# Designing an antibody Fv against a bacterial VOC family protein

The target was a bacterial VOC family protein: MIHSSTLKPQAVKFVLMASDMDRAVAFYRDVLGFDESFTTPHWSELRFGDAVLGLHGGGDGSRAQTGLSIQYGDVAQAYAAALVAGATPIQVPEQREGEPIILATLADTEGNVIMFTQYVG

The starting Fv, numbered sequentially along each chain, was: VH: EVQLVESGGGLVKPGGSLRLSCAASGFTVGKYSMHWVRQAPGKGLEWVSSIYGRGDAIYYADSVKGRFTISRDNSGNSLFLQMNSLRVEDTAVYYCARGYYEIDGGKFSYYLENWGQGTLVTVSS VL: QSVLTQTPSASGTPGQRVTISCSGSRSLIGSNPVYWFQQFPGAAPQLLIYRYDERASGVPARFSGSKSDTSASLAISGLRSEDEAHYYCAALEDTKLQTVFGGGTKVTVL

Here is the predicted structure of the unmutated complex.
Amino acid sequence: MIHSSTLKPQAVKFVLMASDMDRAVAFYRDVLGFDESFTTPHWSELRFGDAVLGLHGGGDGSRAQTGLSIQYGDVAQAYAAALVAGATPIQVPEQREGEPIILATLADTEGNVIMFTQYVG
Amino acid sequence: EVQLVESGGGLVKPGGSLRLSCAASGFTVGKYSMHWVRQAPGKGLEWVSSIYGRGDAIYYADSVKGRFTISRDNSGNSLFLQMNSLRVEDTAVYYCARGYYEIDGGKFSYYLENWGQGTLVTVSS
Amino acid sequence: QSVLTQTPSASGTPGQRVTISCSGSRSLIGSNPVYWFQQFPGAAPQLLIYRYDERASGVPARFSGSKSDTSASLAISGLRSEDEAHYYCAALEDTKLQTVFGGGTKVTVL
């Protein structure tokens, strides 16, 4: 028998740390293409469709894994744009043998480790 | 007003070293991508080195890799190029340049907007 | 290995139109914004055109840019003696984050 919960989520958010909130919001809005919902010094939200990105103030800039993956039509261009805008490279865009995906890994301006992907299959 | 002023050029023998400086004003060096570009006498522009972001993304031309080191000092608002093991073919005017990017209507663009006057490095016996 | 190839020289008399080409791979020119510099003897390069066809502040309308998938062009209409200079195209190579310069074009006004 399938076990169903009576709990009903209303949203799922990725939460990232920001040491400079205005810089972080500008990066995700202006460079990575998210839509800004609101900005405060302690908490900001951006979205793409139903995906919600929360930026939590008080980050210390340390590198931290996030699990955030953002798919683009041209990952090489997205990677270049991010790096010139202040991101740190971790892995260049690369398609591994036998996989229909090009992927790159970088840290954003705040130290959050994120992945860019491009479907090519 | 954005200004970039290079210094530290001069005459040096092959195998020698020089340290170039680029003093910046009108902007904060640590907030922009910064570049060194050189031009040998009578020749075209050749990219040498770049530092992007907070200094974590550093790149060199193959011809200088292992011999040149780019760095910046945000408190002194300056860019540097340490040049070691100099060769005759390193003779050039060296420019520092500030990169500028914009994303407008989803279109990304990048260009070297501001250049210094250059400093001459001559490598000769 | 990314390369931008430019017309090496171009000339015209005052009032004529001069066109300079800059060619490269589709991955370099087709997806990356090409920009152009003007350089007078003894001076630093100055930004002329960016994003293939946008004029930098203060650049006269007689300068124009265009592009295709594998080339970019700079045109000077109504050529004047003060346009005698070297002209360079450039683009950012995405995966190596290096600026690629064309070899330059010397424009001579006859």

Every structure, gain, loss and neutral result described here was computed, not measured.

## The loops around the target's A76–A85 helix

Round 1 paired heavy Y110R with light L97V and scored far below the starting design, the first parent. Heavy Y110 in CDR-H3 had rested on target V84, and light L97 in CDR-L3 on target A80 and L83. The variant could not be placed reliably. A charge beside valine was a plausible cause, but the edits were not separated.

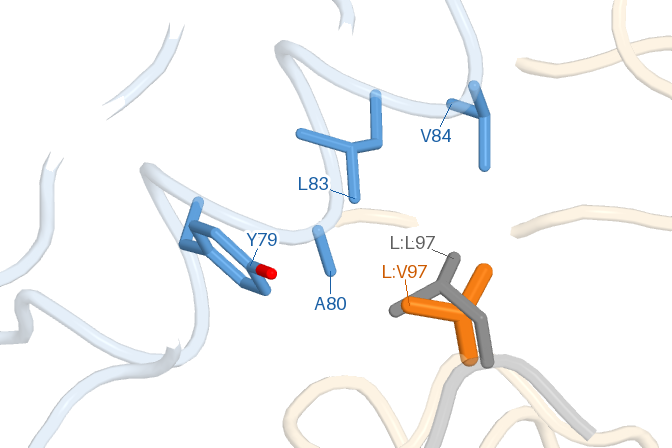
Light L97V overlaid on the parent's pose, with the old side chain gray, the new one orange, and target Y79, A80, L83 and V84 blue. Here and below, any dashes link polar atoms that lie close in one sampled model; a bond that most other predictions lack is treated as absent in the text.

In round 2, heavy G53R reduced predicted binding. This CDR-H2 glycine had only grazed target L83 and G86, whereas arginine lay against target A85 and hydrogen-bonded to its backbone. The added contacts did not explain the loss.

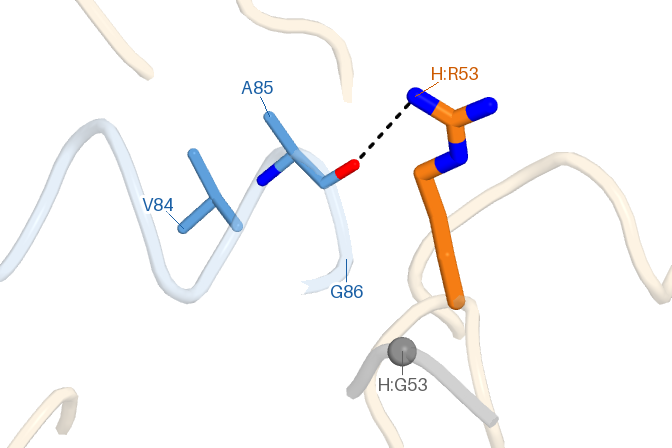
Heavy G53R beside target V84, A85 and G86.

Heavy Y52K, in round 3, had a strongly negative predicted effect. The CDR-H2 tyrosine had covered target V84, and with lysine no dependable pose emerged. A flexible, charged chain probably made a poor substitute for a ring against that nonpolar side chain.

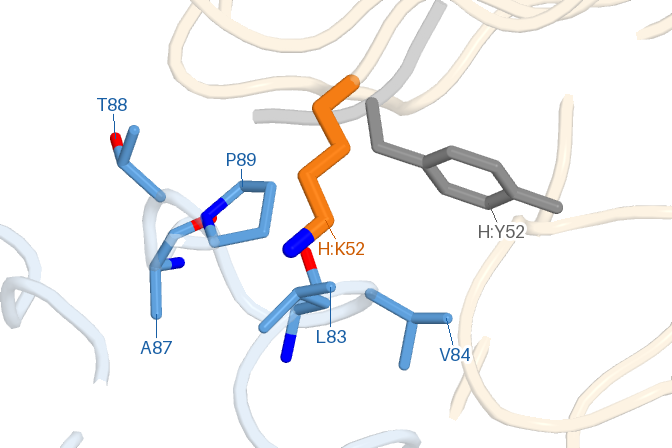
Heavy Y52K overlaid on the parent's pose, near target L83, V84 and P89.

Round 4 tried heavy Y101D, which scored far below the parent. This CDR-H3 tyrosine had contacted target V84 and A85, and the variant's placement was uncertain. Aspartate offered less nonpolar surface, and its charge was presumably costly to shield from water.

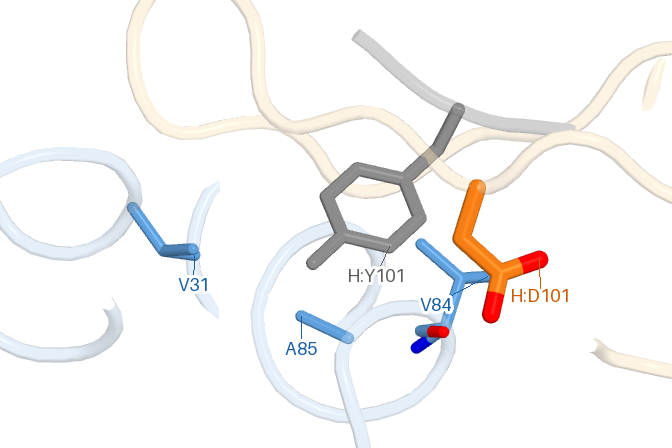
Heavy Y101D overlaid on the parent's pose, near target V31, V84 and A85.

With light D94V in round 5, predicted binding improved, and the variant became the parent. Both residues at this CDR-L3 position sat against target A76 and A80, whose methyl groups likely suited valine better than a carboxylate. The gain came even though heavy R54 lost its hydrogen bond to the backbone of target T109.

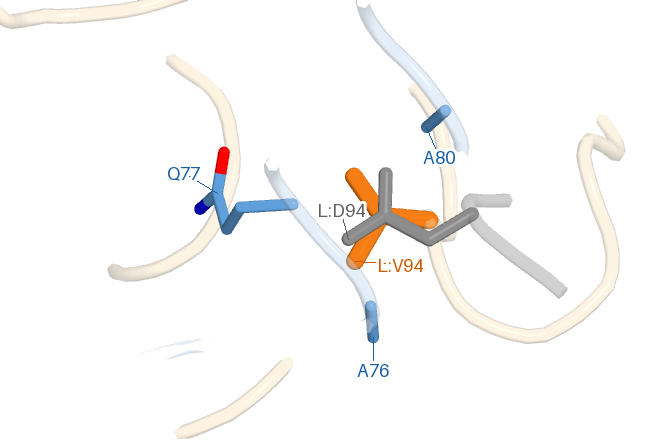
Light D94V beside target A76, Q77 and A80.

Round 6 introduced heavy F108N, which was expected to hurt badly. The CDR-H3 phenylalanine had spanned target A80, A81 and V84, and asparagine gave no trustworthy pose. A small polar amide seemed ill suited to this hydrophobic face of the helix.

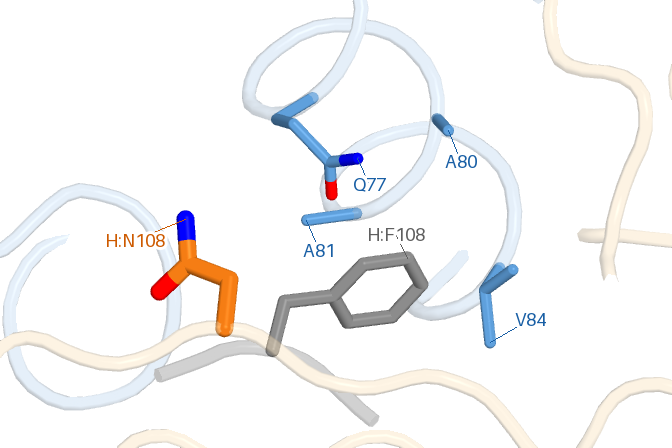
Heavy F108N with target Q77, A80, A81 and V84.

Heavy G53S/F108N, in round 7, also scored far below the parent. Heavy G53 had lain at the fringe of target L83, V84 and G86, and again the complex could not be modelled with confidence. Serine did not make up for the missing ring, and its own effect remained unknown.

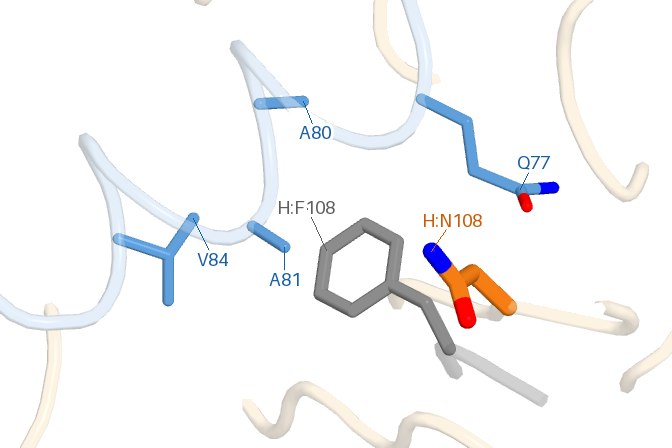
Heavy F108N in the double variant, with target Q77, A80, A81 and V84.

## CDR-H2, CDR-H3 and the edges of the site

Round 8 combined heavy R54Y/Y111W, which scored above the parent, and both edits were carried forward. Heavy R54 had touched target G86 but sat close to another positive charge, target R23. Tyrosine lay against target R23, A85, G86 and T109 and hydrogen-bonded to the A85 backbone. Relief of repulsion was a reasonable explanation. Heavy position 111 made no lasting target contact with either residue, though an indirect contribution could not be excluded.

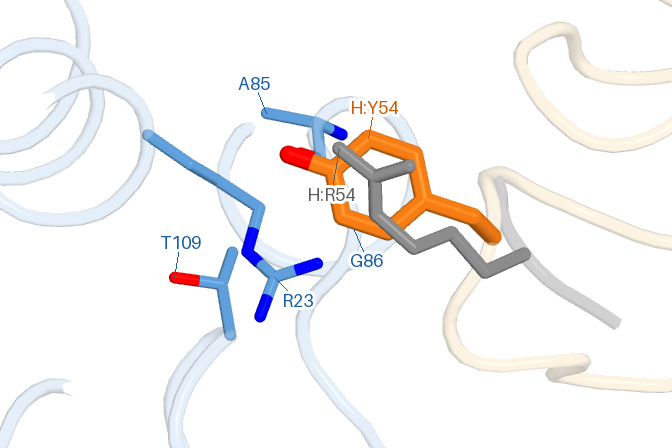
Heavy R54Y among target R23, A85, G86 and T109.

Heavy A57N/F108L left predicted binding about unchanged in round 9, and the parent stayed. Heavy N57 met target P89 as alanine had. Heavy L108 still covered target A80, A81 and V84, and its backbone hydrogen-bonded to target Q77. Neighboring contacts were both gained and lost. Leucine's greasy side chain apparently sufficed in this pairing, without an aromatic ring.

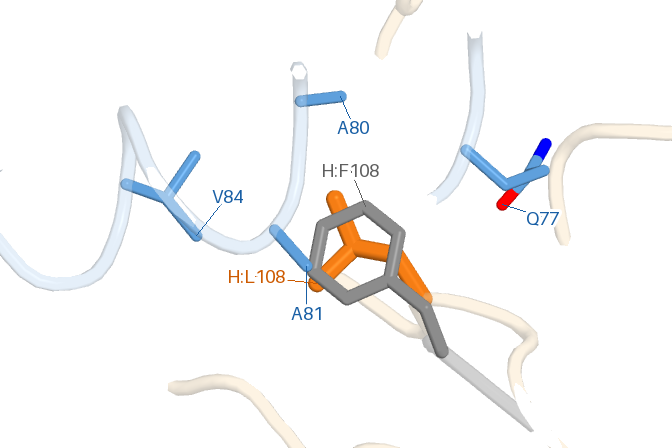
Heavy F108L against target Q77, A80, A81 and V84.

In round 10, heavy I103T/F108W made the Fv less likely to bind, by the model. Heavy position 103 traded a nonpolar contact with target V31 for contact with target D30, including a hydrogen bond to its backbone. Heavy W108 kept the phenylalanine's partners and hydrogen-bonded to target Q77, while light V94 came off target A80. The new bonds may not have repaid the lost hydrophobic packing, and either edit could have been responsible.

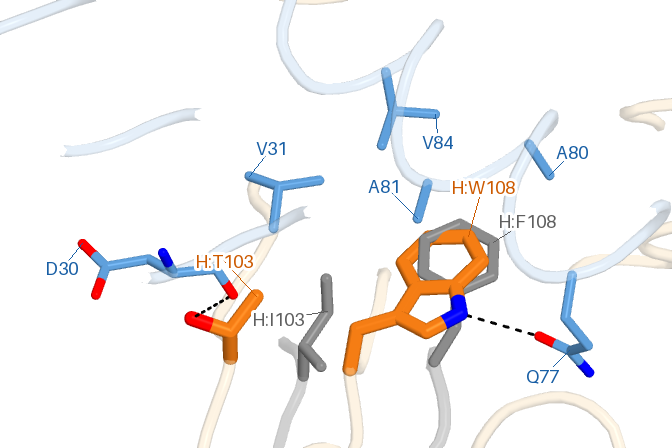
Heavy I103T/F108W with target D30, V31, Q77, A80, A81 and V84.

For heavy Y52H/G55W in round 11, the predicted effect was strongly negative. Histidine only brushed target V84, where tyrosine had been well seated. The backbone of heavy G55 had hydrogen-bonded to target G86 and T88, and tryptophan left only glancing contacts. The smaller ring, the loss of glycine's backbone freedom, or both may have loosened CDR-H2.

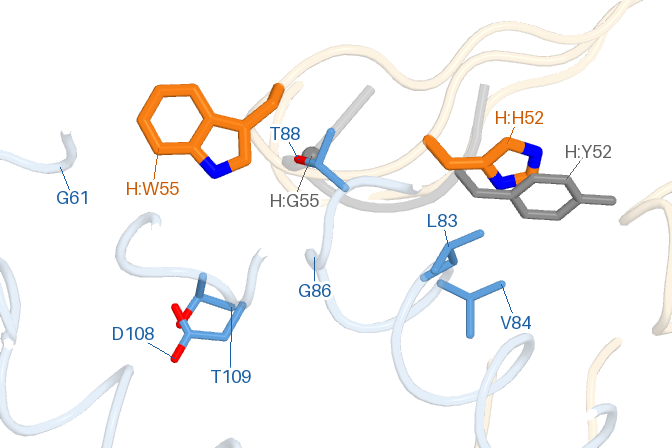
Heavy Y52H/G55W near target L83, V84, G86, T88 and T109.

Round 12 joined heavy G53R/D56G with light L97M and improved predicted binding, giving a new parent. Heavy R53 leaned on target A85. Heavy D56 had by then no stable partner, and glycine only skimmed target A87, T88 and P89. Light M97 kept leucine's contacts with target A80 and L83. Nearby, heavy S33 gained a hydrogen bond to the backbone of target V84, and heavy Y54 stopped packing against target A85.

Heavy G53R alone had scored below an earlier parent, so context seemed to matter. Its neighbor at heavy 54 was no longer arginine, and the new glycine may have eased the loop, but the other edits might simply have outweighed it.

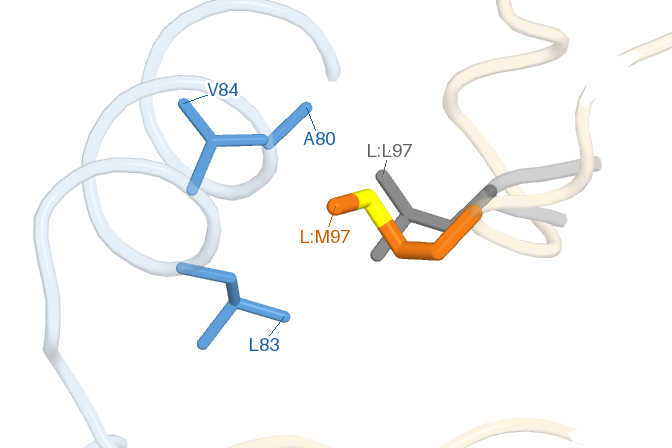
Light L97M beside target A80, L83 and V84.

## CDR-H3 and the light chain along the helix

Round 13 made heavy R53G/Y101D together with light L92W, and predicted binding fell sharply. Light W92 reached target A80 and V84, and heavy G53 formed a backbone hydrogen bond with V84, but heavy D101 kept only V84 of the tyrosine's partners. The pose shifted, pulling heavy Y54, A57 and I103 off target T109, P89 and V31, respectively. Round 4 made the aspartate a suspect, without clearing the other edits.

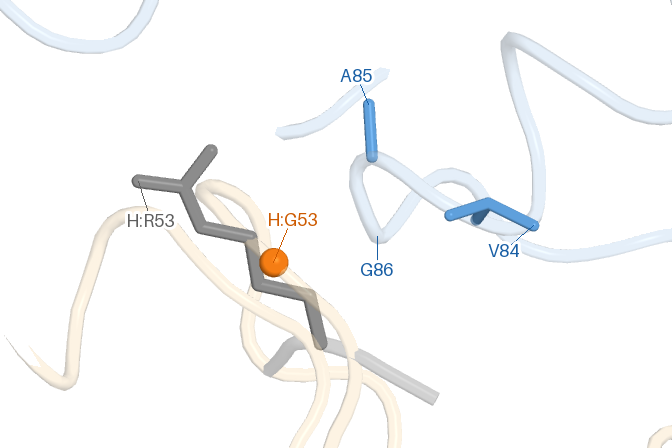
Heavy R53G beside target V84, A85 and G86.

Heavy Y101I/F108I scored far below the parent in round 14. Heavy position 101 lost target A85, heavy position 108 lost target V84, and the hydrogen bond from heavy S33 disappeared. Hydrophobicity alone appeared insufficient: isoleucine, branched close to the backbone, probably lacked the reach or shape needed at one or both sites.

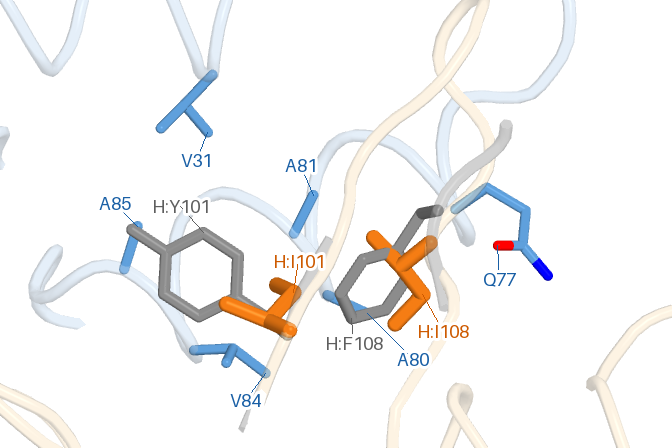
Heavy Y101I/F108I with target V31, A80, A81, V84 and A85.

Light L92F, in round 15, was expected to help and was carried forward. Leucine at this CDR-L3 position had scarcely reached target V84, whereas phenylalanine packed against it. The larger side chain likely filled space beside a valine already ringed by heavy-chain aromatics.

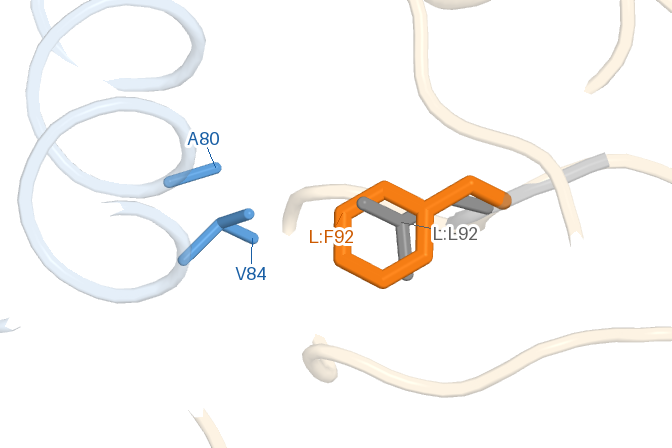
Light L92F beside target A80 and V84.

In round 16, light G30N scored about level with the parent and was not kept. The CDR-L1 glycine had no persistent target contact, and asparagine merely grazed target Q77, suggesting a position too peripheral for this edit to matter.

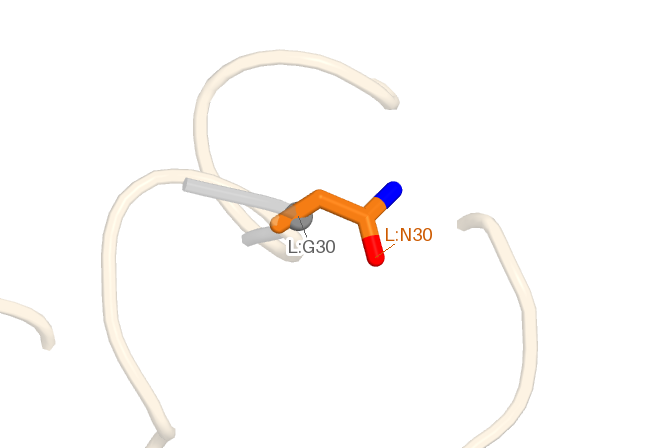
Light G30N, with no target residue close enough to be drawn.

Round 17 tested light M97V, whose predicted effect was neutral, so methionine stayed. Valine held target L83 but gave up target A80, as did light V94. This tolerance suggested that heavy Y110R had been the main problem in round 1, although the parents differed.

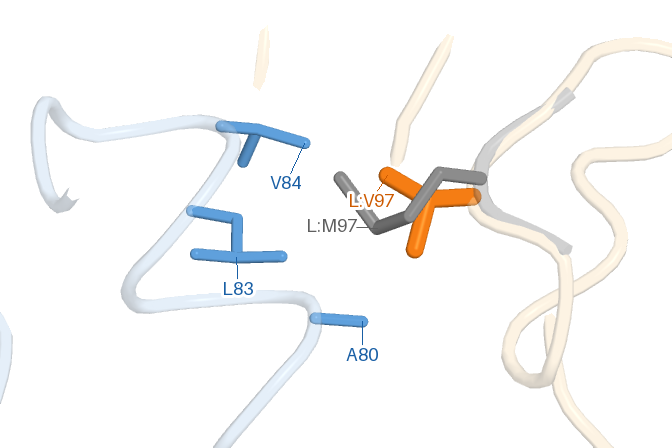
Light M97V beside target A80, L83 and V84.

## The interface as a whole

The best design came from round 15 and scored far above the start. It carried heavy G53R/R54Y/D56G/Y111W and light L92F/D94V/L97M.

Its sequence was: VH: EVQLVESGGGLVKPGGSLRLSCAASGFTVGKYSMHWVRQAPGKGLEWVSSIYRYGGAIYYADSVKGRFTISRDNSGNSLFLQMNSLRVEDTAVYYCARGYYEIDGGKFSYWLENWGQGTLVTVSS VL: QSVLTQTPSASGTPGQRVTISCSGSRSLIGSNPVYWFQQFPGAAPQLLIYRYDERASGVPARFSGSKSDTSASLAISGLRSEDEAHYYCAAFEVTKMQTVFGGGTKVTVL

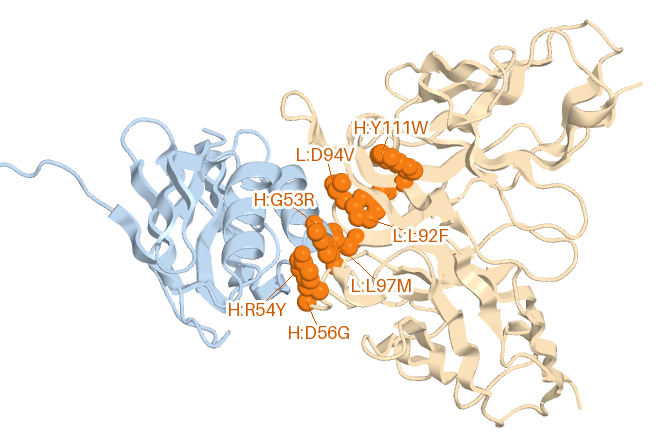
The final complex, with the target pale blue, the binder pale orange, and side chains that differ from the start as orange spheres.

The predictions favored a largely aromatic enclosure for target V84, built from heavy Y52, Y101, F108 and Y110 and light F92. Heavy 108 accepted leucine in one pairing, but variants with asparagine, isoleucine or tryptophan there scored below their parents. Along target A80 and L83, the model preferred valine to aspartate at light 94 and accepted either methionine or valine at light 97. Heavy I103 supplied a further nonpolar contact with target V31.

Beyond the helix, the favored CDR-H2 placed a tyrosine at heavy 54 against target R23, G86 and T109 and had glycines at heavy 55 and 56, with heavy R53 supported only in combination. The predictions argued against charged or small polar replacements for the rings around target V84, against a positive charge facing target R23, and against giving up close nonpolar packing merely to add hydrogen bonds.